Mutating a minibinder against a Chitinophaga MarR regulator

The target is a MarR family transcriptional regulator from Chitinophaga. Its site is mostly helical, with hydrophobic patches bordered by lysines and arginines.

Target sequence: MDNYATASSLRLTISNLYKRLRKQVYSTEGLSLSELSTLSYLFQKEAMFPSELAELVKVKNQSMSQILNNLETGGLITRTQSPEDKRKMSVSITPKAKKMIDKTRHERDEWLAEAIDQTLSREEKKMLTAVLPLLNKIADYK

Starting minibinder, 68 residues: MSKYEKVRILSAELAHMIYDGSGATPKQIDAAFIELFKAFNDLLDENPEEAKEFEEAIKGFVIDYLFN

This is the structural model for those sequences.
């Protein structure tokens, strides 16, 4: 097999495996894009007002209110009174949501490790491990 | 350009920024997310079934970048 044929096969194989990896996110499966995006901004910051979240996620304030109600019902956010204006409530992520995000960050590795264990022989696992430096060497080209 | 095509192009550009070592700064990537969210919500309002085609890919971007 020449280098061109090898390159085509490698590109397709990597693409197919990556598509499968991306699907291995279960802890957040029931969340809409708006809900997930809202949680991600709250994960990066300690507290935010609903209007700030609406601007970042690009939804109307009424839609953000519904998103926050859904997340609160699921135990993923909490509301606290703003020290600056006691009529305003800031939103923060809960410990439950932090644990869910941490689990999500590892779900792909867990799936991949199980897939390797269940589908490859001992010798095939050795071959896979030996190939990793070669792939990294190609990835470092220029 | 249609709203569908705009979401497709912005999704491809953001994927390049996150995954392909483009040298994009965090500020540039944050702006690209906001632009994509706007385009996605505009498409969702017009044609929810078309917007749904992109939803899982965009969630993947959020998980891969914003959770880190």

At the start, the binder's second helix lies against target Leu33, Tyr41 and Lys58, while its third helix and tail reach from target Leu33 and Leu36 to Arg108. All structures and binding effects here are computed, and none is measured. Each variant is made from and compared with the reference, the best design so far.

Variant 1 carries Ile34Lys and Leu66Met. Ile34, in the second helix, touches target Lys58; Leu66, in the third, touches target Ser40 and hydrogen-bonds through its backbone to Gln44. Predicted status: affinity improved over the starting design. Lys34 keeps the old contact, while Met66 adds packing against target Tyr41 and Gln44. Methionine's longer reach may explain the gain, though neither mutation is isolated. Both carry forward.

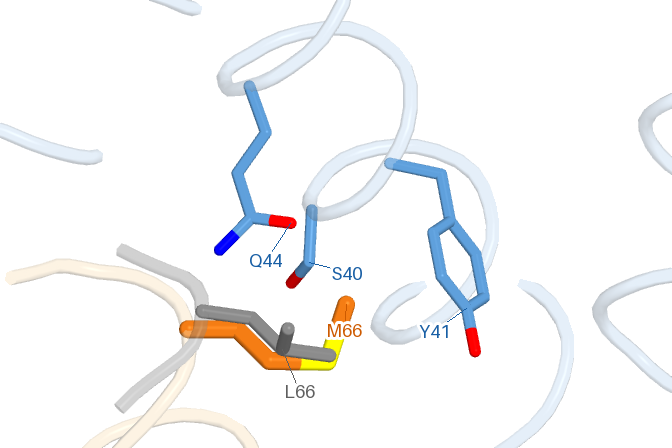
Leu66Met beside target Ser40, Tyr41 and Gln44, with the old side chain gray, the new one orange and target residues blue. These views use one predicted model apiece and draw its polar contacts as dashes; only those that persist from model to model count as bonds in the text.

Variant 2 carries Tyr4Lys and Lys34Gln. Tyr4, in the first helix, has no lasting target contact, and Lys34 touches target Lys58. We'd expect binding on par with the reference, which stays. Lys4 remains off the interface and Gln34 still meets target Lys58, suggesting that this contact needs no positive charge.

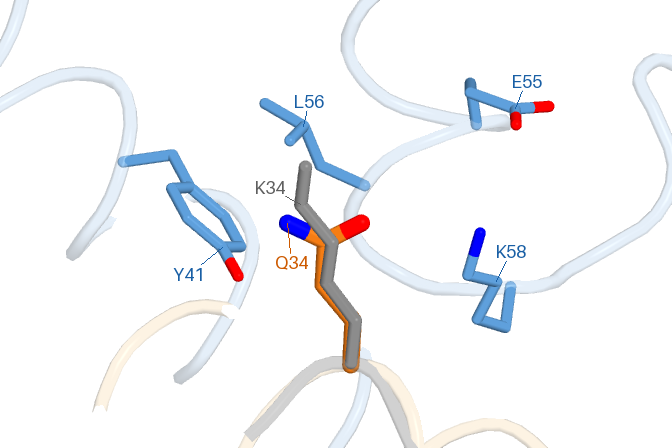
Lys34Gln beside target Tyr41, Glu55, Leu56 and Lys58.

Variant 3 combines Lys38Glu, Asn41Pro, Ile58Val and Val62Glu. Lys38, Ile58 and Val62 touch target Lys58, Leu33 and Leu36 respectively, and binder Asn41 hydrogen-bonds to the target backbone at Val57 and Lys58. Computed annotation: strongly affinity-reducing. The binder cannot be placed reliably. Proline may disrupt the helix and its hydrogen bonds to the target, and Glu62 would put a charge against leucine.

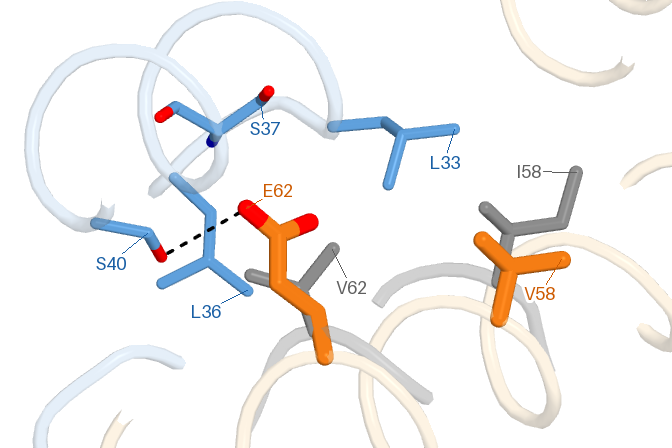
Val62Glu and Ile58Val near target Leu33, Leu36, Ser37 and Ser40.

Variant 4 pairs Phe40Tyr with Glu55Leu. Both original residues lie against target Leu33, and binder Glu55 also hydrogen-bonds to its backbone. Predicted affinity is greatly diminished versus the reference. No dependable binding geometry emerges. A leucine side chain cannot make that hydrogen bond, which is one plausible cause.

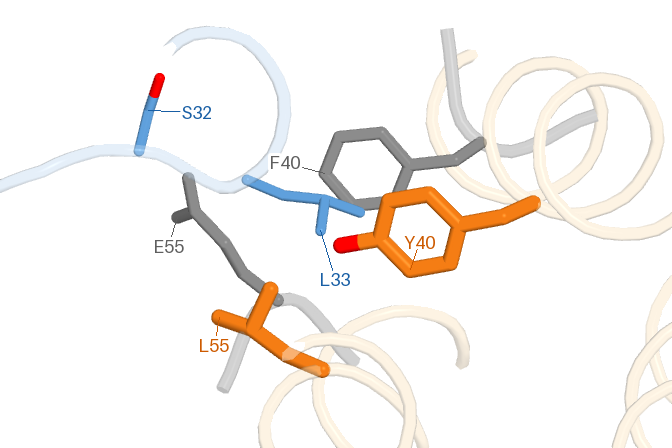
Glu55Leu and Phe40Tyr near target Ser32 and Leu33.

Variant 5 changes the third helix with Glu55Ser, Ile58Phe, Val62Thr and Met66Gln. The first two positions contact target Leu33, Val62 meets target Leu36, and Met66 spans target Ser40, Tyr41 and Gln44. We'd expect much weaker binding than the reference's. The binder's placement is uncertain, but added polarity at 62 and 66 and added bulk at 58 could all spoil a closely fitting helix face.

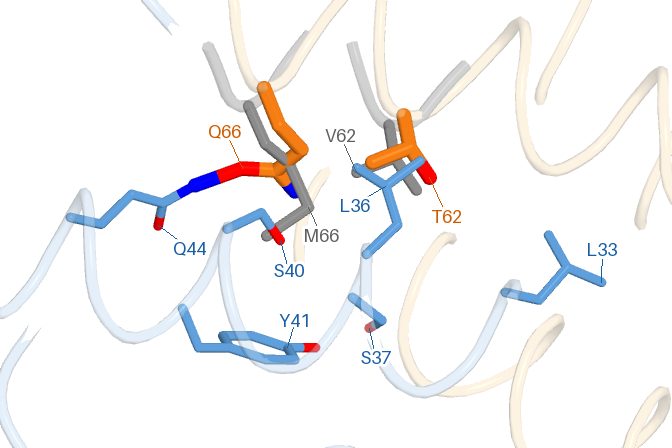
Met66Gln and Val62Thr near target Leu36, Ser40, Tyr41 and Gln44.

Variant 6 carries Ile58Met, Phe61Tyr, Met66Ile and Phe67Tyr. Ile58 meets target Leu33, Phe61 grazes target Arg22, and Met66 spans target Ser40, Tyr41 and Gln44. In the tail, Phe67 sits among target Thr28, Leu36, Ser40, Ile101 and Thr104. The set is modelled as strongly affinity-reducing. Positions 58 and 61 keep their partners, but Ile66 retains only target Ser40, and Tyr67 loses target Thr28, Leu36 and Ser40. Poorer packing at this end of the binder is the likely cost.

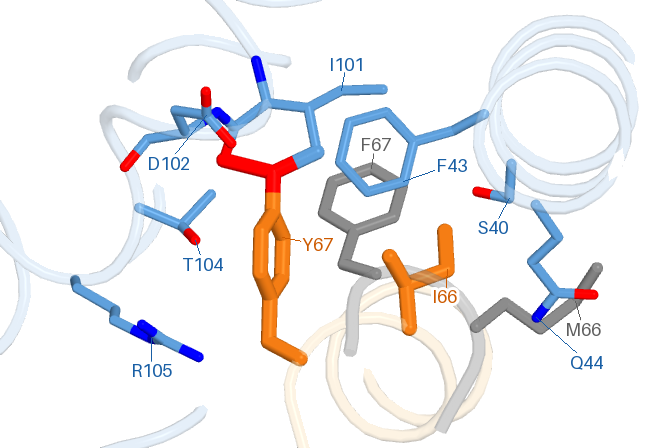
Phe67Tyr and Met66Ile near target Ser40, Gln44, Ile101 and Thr104.

Variant 7 combines Asn41Glu, Glu55Leu, Ile63Met and Asp64Arg. Binder Asn41 and Glu55 hydrogen-bond to the target backbone, and Ile63 touches target Val25, Leu36 and Thr104. Binder Asp64 hydrogen-bonds to target Tyr18 and forms a salt bridge with Arg108. Predicted status: affinity greatly diminished. The modelled complex is too uncertain to interpret. Lost hydrogen bonds could contribute, as could repulsion between Arg64 and target Arg108.

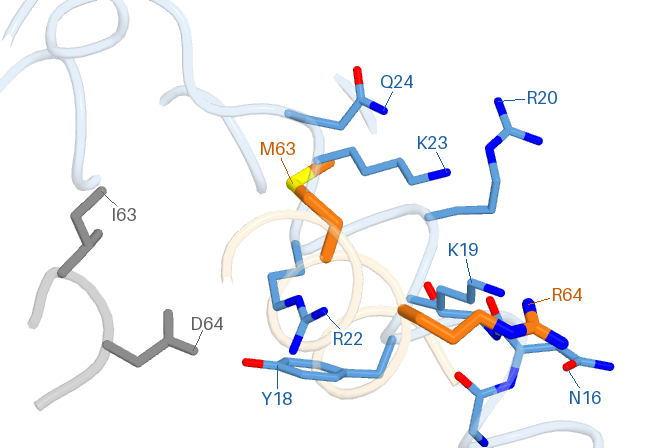
Ile63Met and Asp64Arg, laid onto the reference's pose, near target Tyr18, Lys19, Arg22 and Lys23.

Variant 8 carries Asp30Glu, Phe40Tyr, Gly60Tyr and Phe67Leu. Asp30 and Gly60 have no persistent partners, Phe40 touches target Leu33, and Phe67 lies between target Leu36, Ser40 and Ile101. We'd expect stronger binding than the reference's, and all four carry forward. Glu30 brushes target Lys45, Tyr60 rests against target Arg22, and Leu67 fits among target Ser40, Phe43 and Ile101. Replacing glycine may both add contact surface and steady the helix, though the credit cannot be divided. Tyr40 keeps its contact with target Leu33, which points toward Glu55Leu as the problem in variant 4.

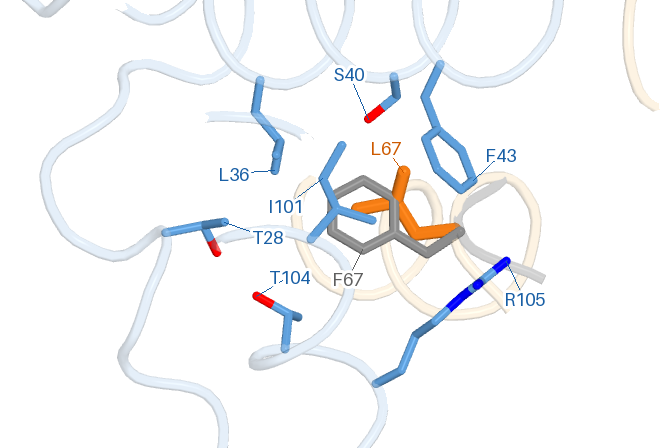
Phe67Leu among target Leu36, Ser40, Phe43 and Ile101.

Variant 9 combines Glu30Asp, Lys38Arg, Ile58Arg and Asp64Ser. In order, the old residues brush target Lys45, touch Lys58, lie against Leu33 and pair with Arg108. Computed annotation: strongly affinity-reducing. No credible bound arrangement results. Arg58 would bring charge to a hydrophobic contact and Ser64 cannot form the salt bridge, so either may be responsible.

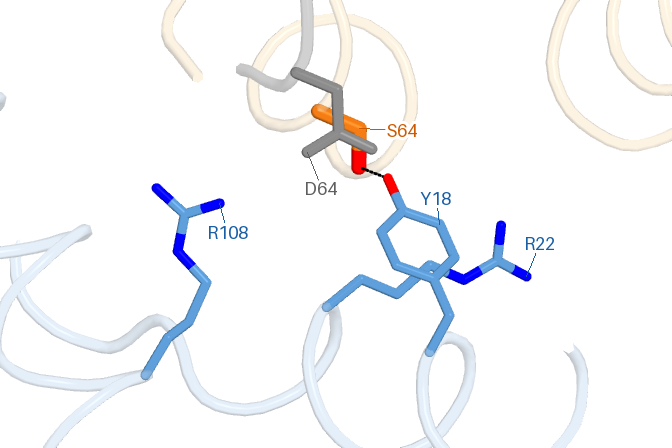
Asp64Ser near target Tyr18, Arg22 and Arg108.

Variant 10 pairs Ala57Glu with Ile63Tyr in the third helix. Ala57 has no stable contact, and Ile63 touches target Val25 and Leu36. Predicted affinity improves, and this becomes the reference. Glu57 forms a salt bridge with target Arg22. Tyr63 keeps the old contacts, reaches target Thr104 and hydrogen-bonds to Thr28, while binder Asp64 regains its bond to target Tyr18. Both mutations plausibly help, one by complementing a charge and the other by covering a hydrophobic patch with a polar edge.

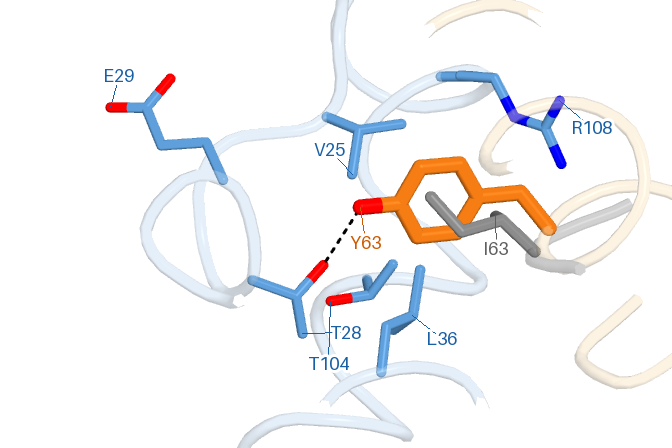
Ile63Tyr among target Val25, Thr28, Leu36 and Thr104.

Variant 11 restores starting residues with Lys34Ile and Tyr60Gly. Lys34 now lies along target Glu55, Leu56 and Lys58, forming a salt bridge with the glutamate despite the nearby like charge. Tyr60 covers target Arg22. We'd expect weaker binding than the reference's. Ile34 loses the salt bridge, Gly60 hardly reaches target Arg22, and binder Glu57 no longer pairs with that arginine. Tyr60 may therefore help hold it in position.

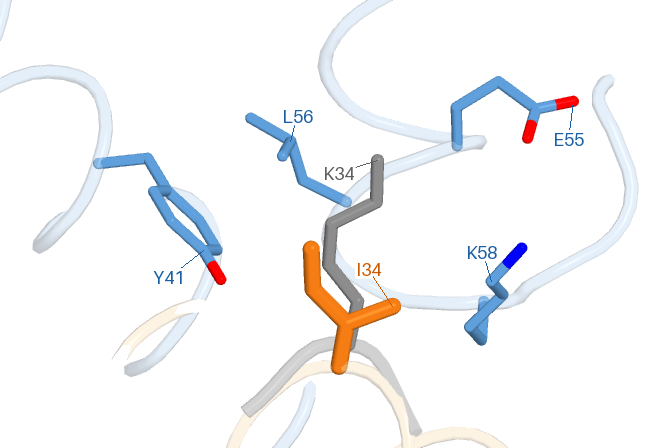
Lys34Ile beside target Tyr41, Glu55, Leu56 and Lys58.

Variant 12 carries Ile58Val, Lys59Asn, Tyr63Trp and Asp64Ser. Ile58 touches target Leu33, and the other three hydrogen-bond to the target at the Leu31 backbone, Thr28 and Tyr18 respectively. The combination is predicted to be strongly affinity-reducing. The binder finds no well-defined position. Disturbing these bonds together, along with the salt bridge from Asp64 to target Arg108, probably removes too much anchoring.

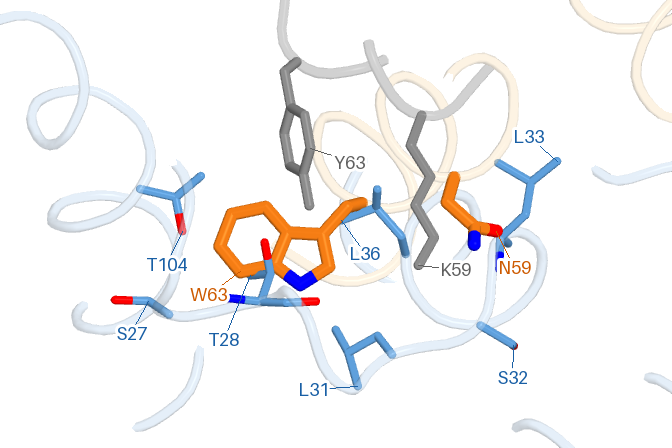
Tyr63Trp and Lys59Asn, laid onto the reference's pose, near target Thr28, Leu31, Leu33 and Leu36.

Variant 13 combines Tyr19Glu, Glu30Ile, Ile58Met and Leu67Phe. Tyr19 skims target Tyr18, and Glu30 skims target Tyr41, Lys45 and Leu56. Ile58 meets target Leu33, and Leu67 meets target Ser40, Phe43 and Ile101. Predicted status: affinity greatly diminished. Positions 19 and 30 disengage, Met58 keeps its partner, and Phe67 trades target Phe43 for Leu36. Binder Lys34 also loses its salt bridge. These shifts may contribute, but do not clearly explain so large a drop.

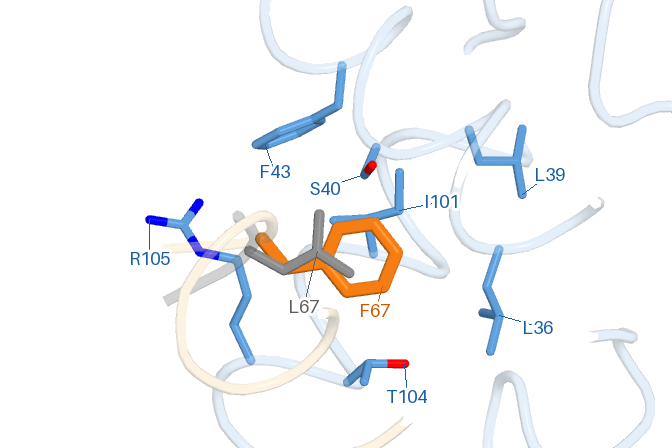
Leu67Phe among target Leu36, Ser40, Phe43 and Ile101.

Variant 14 pairs Asp64Tyr with Leu67Lys. Asp64 engages target Tyr18 and Arg108, while Leu67 sits by target Phe43 and Ile101. We'd expect far weaker binding than the reference's. New contacts cannot be assigned with confidence. The likely penalties are a lost salt bridge and a charge introduced into a largely hydrophobic pocket.

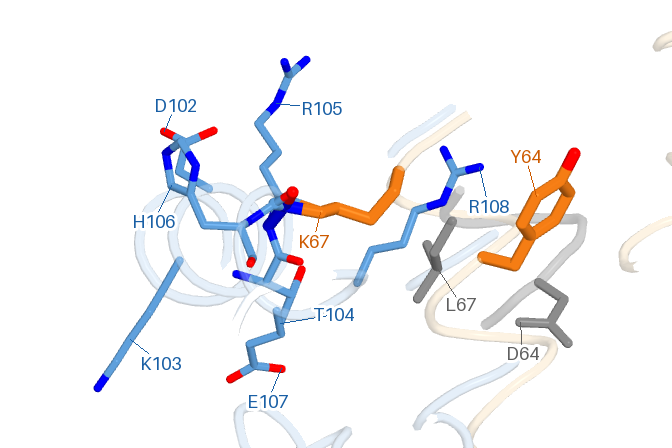
Leu67Lys and Asp64Tyr near target Thr104, Arg105 and Arg108.

Variant 15 carries Glu30Arg and Leu67Val. Glu30 lightly contacts target Tyr41, Lys45 and Leu56, and Leu67 reaches target Ser40, Phe43 and Ile101. Computed annotation: affinity-reducing. Arg30 has no steady partner, and Val67 contacts only target Arg105, keeping the backbone hydrogen bond there. Valine seems too short for the pocket, although the charge reversal at 30 may also matter.

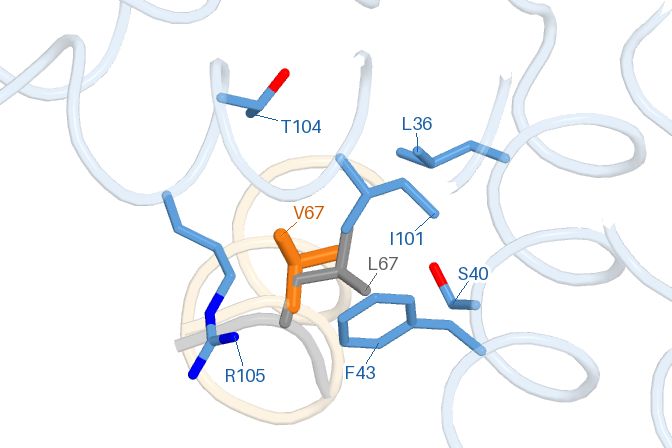
Leu67Val near target Ser40, Phe43, Ile101 and Arg105.

Variant 16 combines Ile58Leu, Tyr60Phe, Tyr63Phe and Met66Tyr. Ile58 touches target Leu33, Tyr60 covers target Arg22, Tyr63 hydrogen-bonds to target Thr28, and Met66 spans target Ser40, Tyr41 and Gln44. Modelled affinity is diminished versus the reference. Positions 58, 60 and 66 keep their partners, with Phe60 adding target Lys23. Phe63 loses target Thr28 and Leu36 and meets Arg105 and Arg108 instead, so its missing hydroxyl is a reasonable suspect.

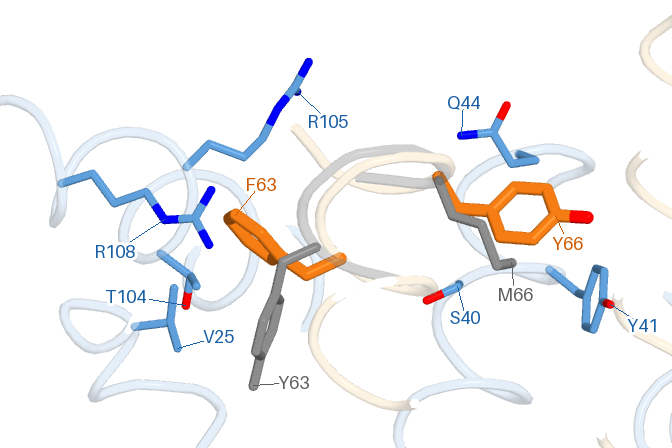
Tyr63Phe and Met66Tyr near target Val25, Tyr41, Gln44 and Arg108.

Variant 17 pairs Ala12Ser with Lys38Glu. Ala12, in the first helix, is off the interface, and Lys38 lies against target Lys58. We'd expect binding on par with the reference, so neither is kept. Ser12 gains no contact, and Glu38 touches target Lys58 without forming a salt bridge, which may be why reversing the charge brings no benefit.

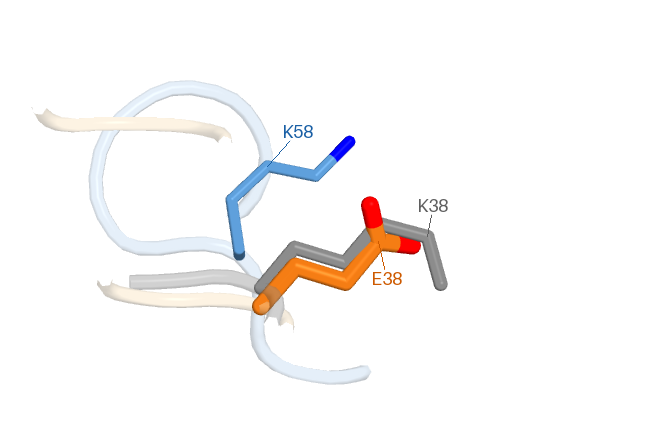
Lys38Glu beside target Lys58.

Variant 18 carries Lys34Tyr and Phe37His. Lys34 pairs with target Glu55 and touches Leu56 and Lys58; Phe37 rests on target Ser37, Tyr41, Val57 and Lys58. The pair is predicted to be affinity-reducing. Tyr34 retains only target Lys58, while His37 hydrogen-bonds to target Ser37 but loses Tyr41. The new bond apparently does not repay the lost packing and salt bridge.

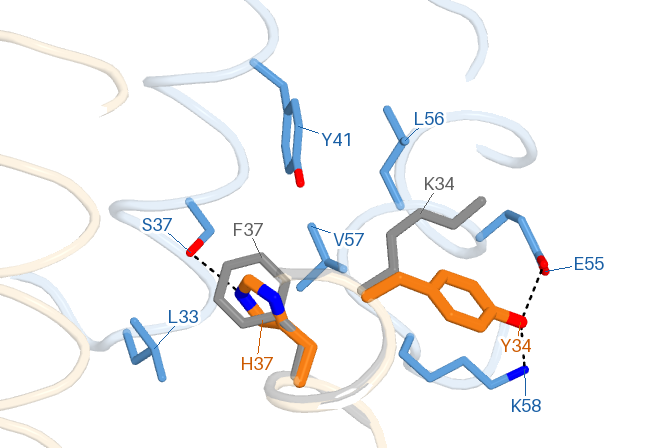
Phe37His and Lys34Tyr near target Ser37, Tyr41, Glu55 and Lys58.

Variant 19 combines Lys34Ala, Tyr60Gly, Tyr63Ile and Met66Phe. The old residues' partners include target Glu55, Arg22, Thr28 and Tyr41 respectively. Predicted status: affinity greatly diminished. Phe66 preserves methionine's contacts, but the salt bridges from binder positions 34 and 57 disappear, Gly60 leaves target Arg22, and Ile63 loses target Thr28 and Thr104. These losses probably add up, and Glu57 again lets go when Tyr60 becomes glycine.

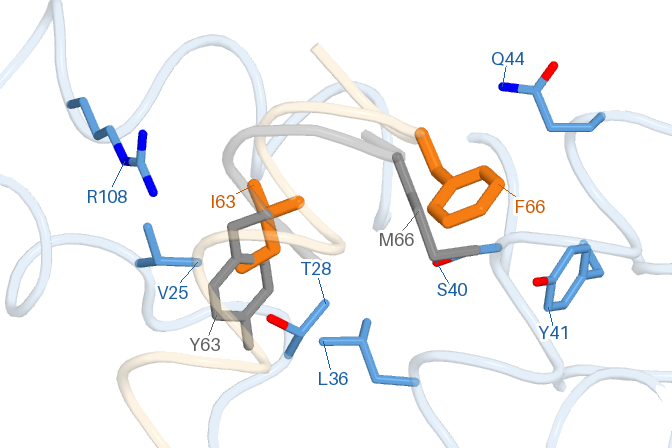
Tyr63Ile and Met66Phe near target Val25, Thr28, Leu36 and Tyr41.

The best design overall is variant 10, predicted to bind far more strongly than the start and with a confidently modelled interface. It carries Asp30Glu, Ile34Lys, Phe40Tyr, Ala57Glu, Gly60Tyr, Ile63Tyr, Leu66Met and Phe67Leu.

Final sequence: MSKYEKVRILSAELAHMIYDGSGATPKQIEAAFKELFKAYNDLLDENPEEAKEFEEEIKYFVYDYMLN

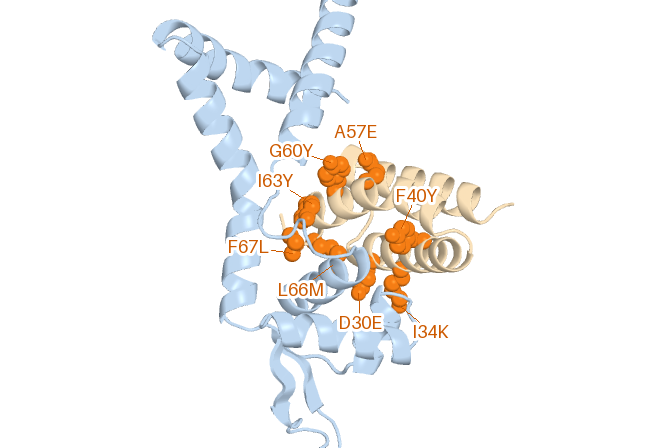
The final complex, with the target pale blue, the binder pale orange and side chains that differ from the start as orange spheres.

The predictions favor a binder whose third helix and tail carry most of the interface, although every preference is inferred from mutations made in groups. Ile58 and Val62 supply aliphatic contacts to target Leu33 and Leu36. Tyrosine at 63 combines packing with a hydrogen bond to target Thr28, methionine at 66 reaches target Tyr41 and Gln44, and leucine at 67 fits beside target Phe43 and Ile101. The second helix adds aromatic rings at 37 and 40.

Around this core, the predictions favor Asn41, Glu55 and Lys59 on the binder for hydrogen bonds to the target backbone. They also favor complementary charges: Asp64 for target Arg108, Lys34 for target Glu55, and Glu57, supported by a ring at 60, for target Arg22. Binder positions 4, 12 and 38 appear tolerant of the changes tried. The choices to avoid are charges at 58, 62 or 67, beta-branched residues at 66 or 67, proline at 41, glycine at 60, and removal of the binder's acidic side chains at 55 and 64.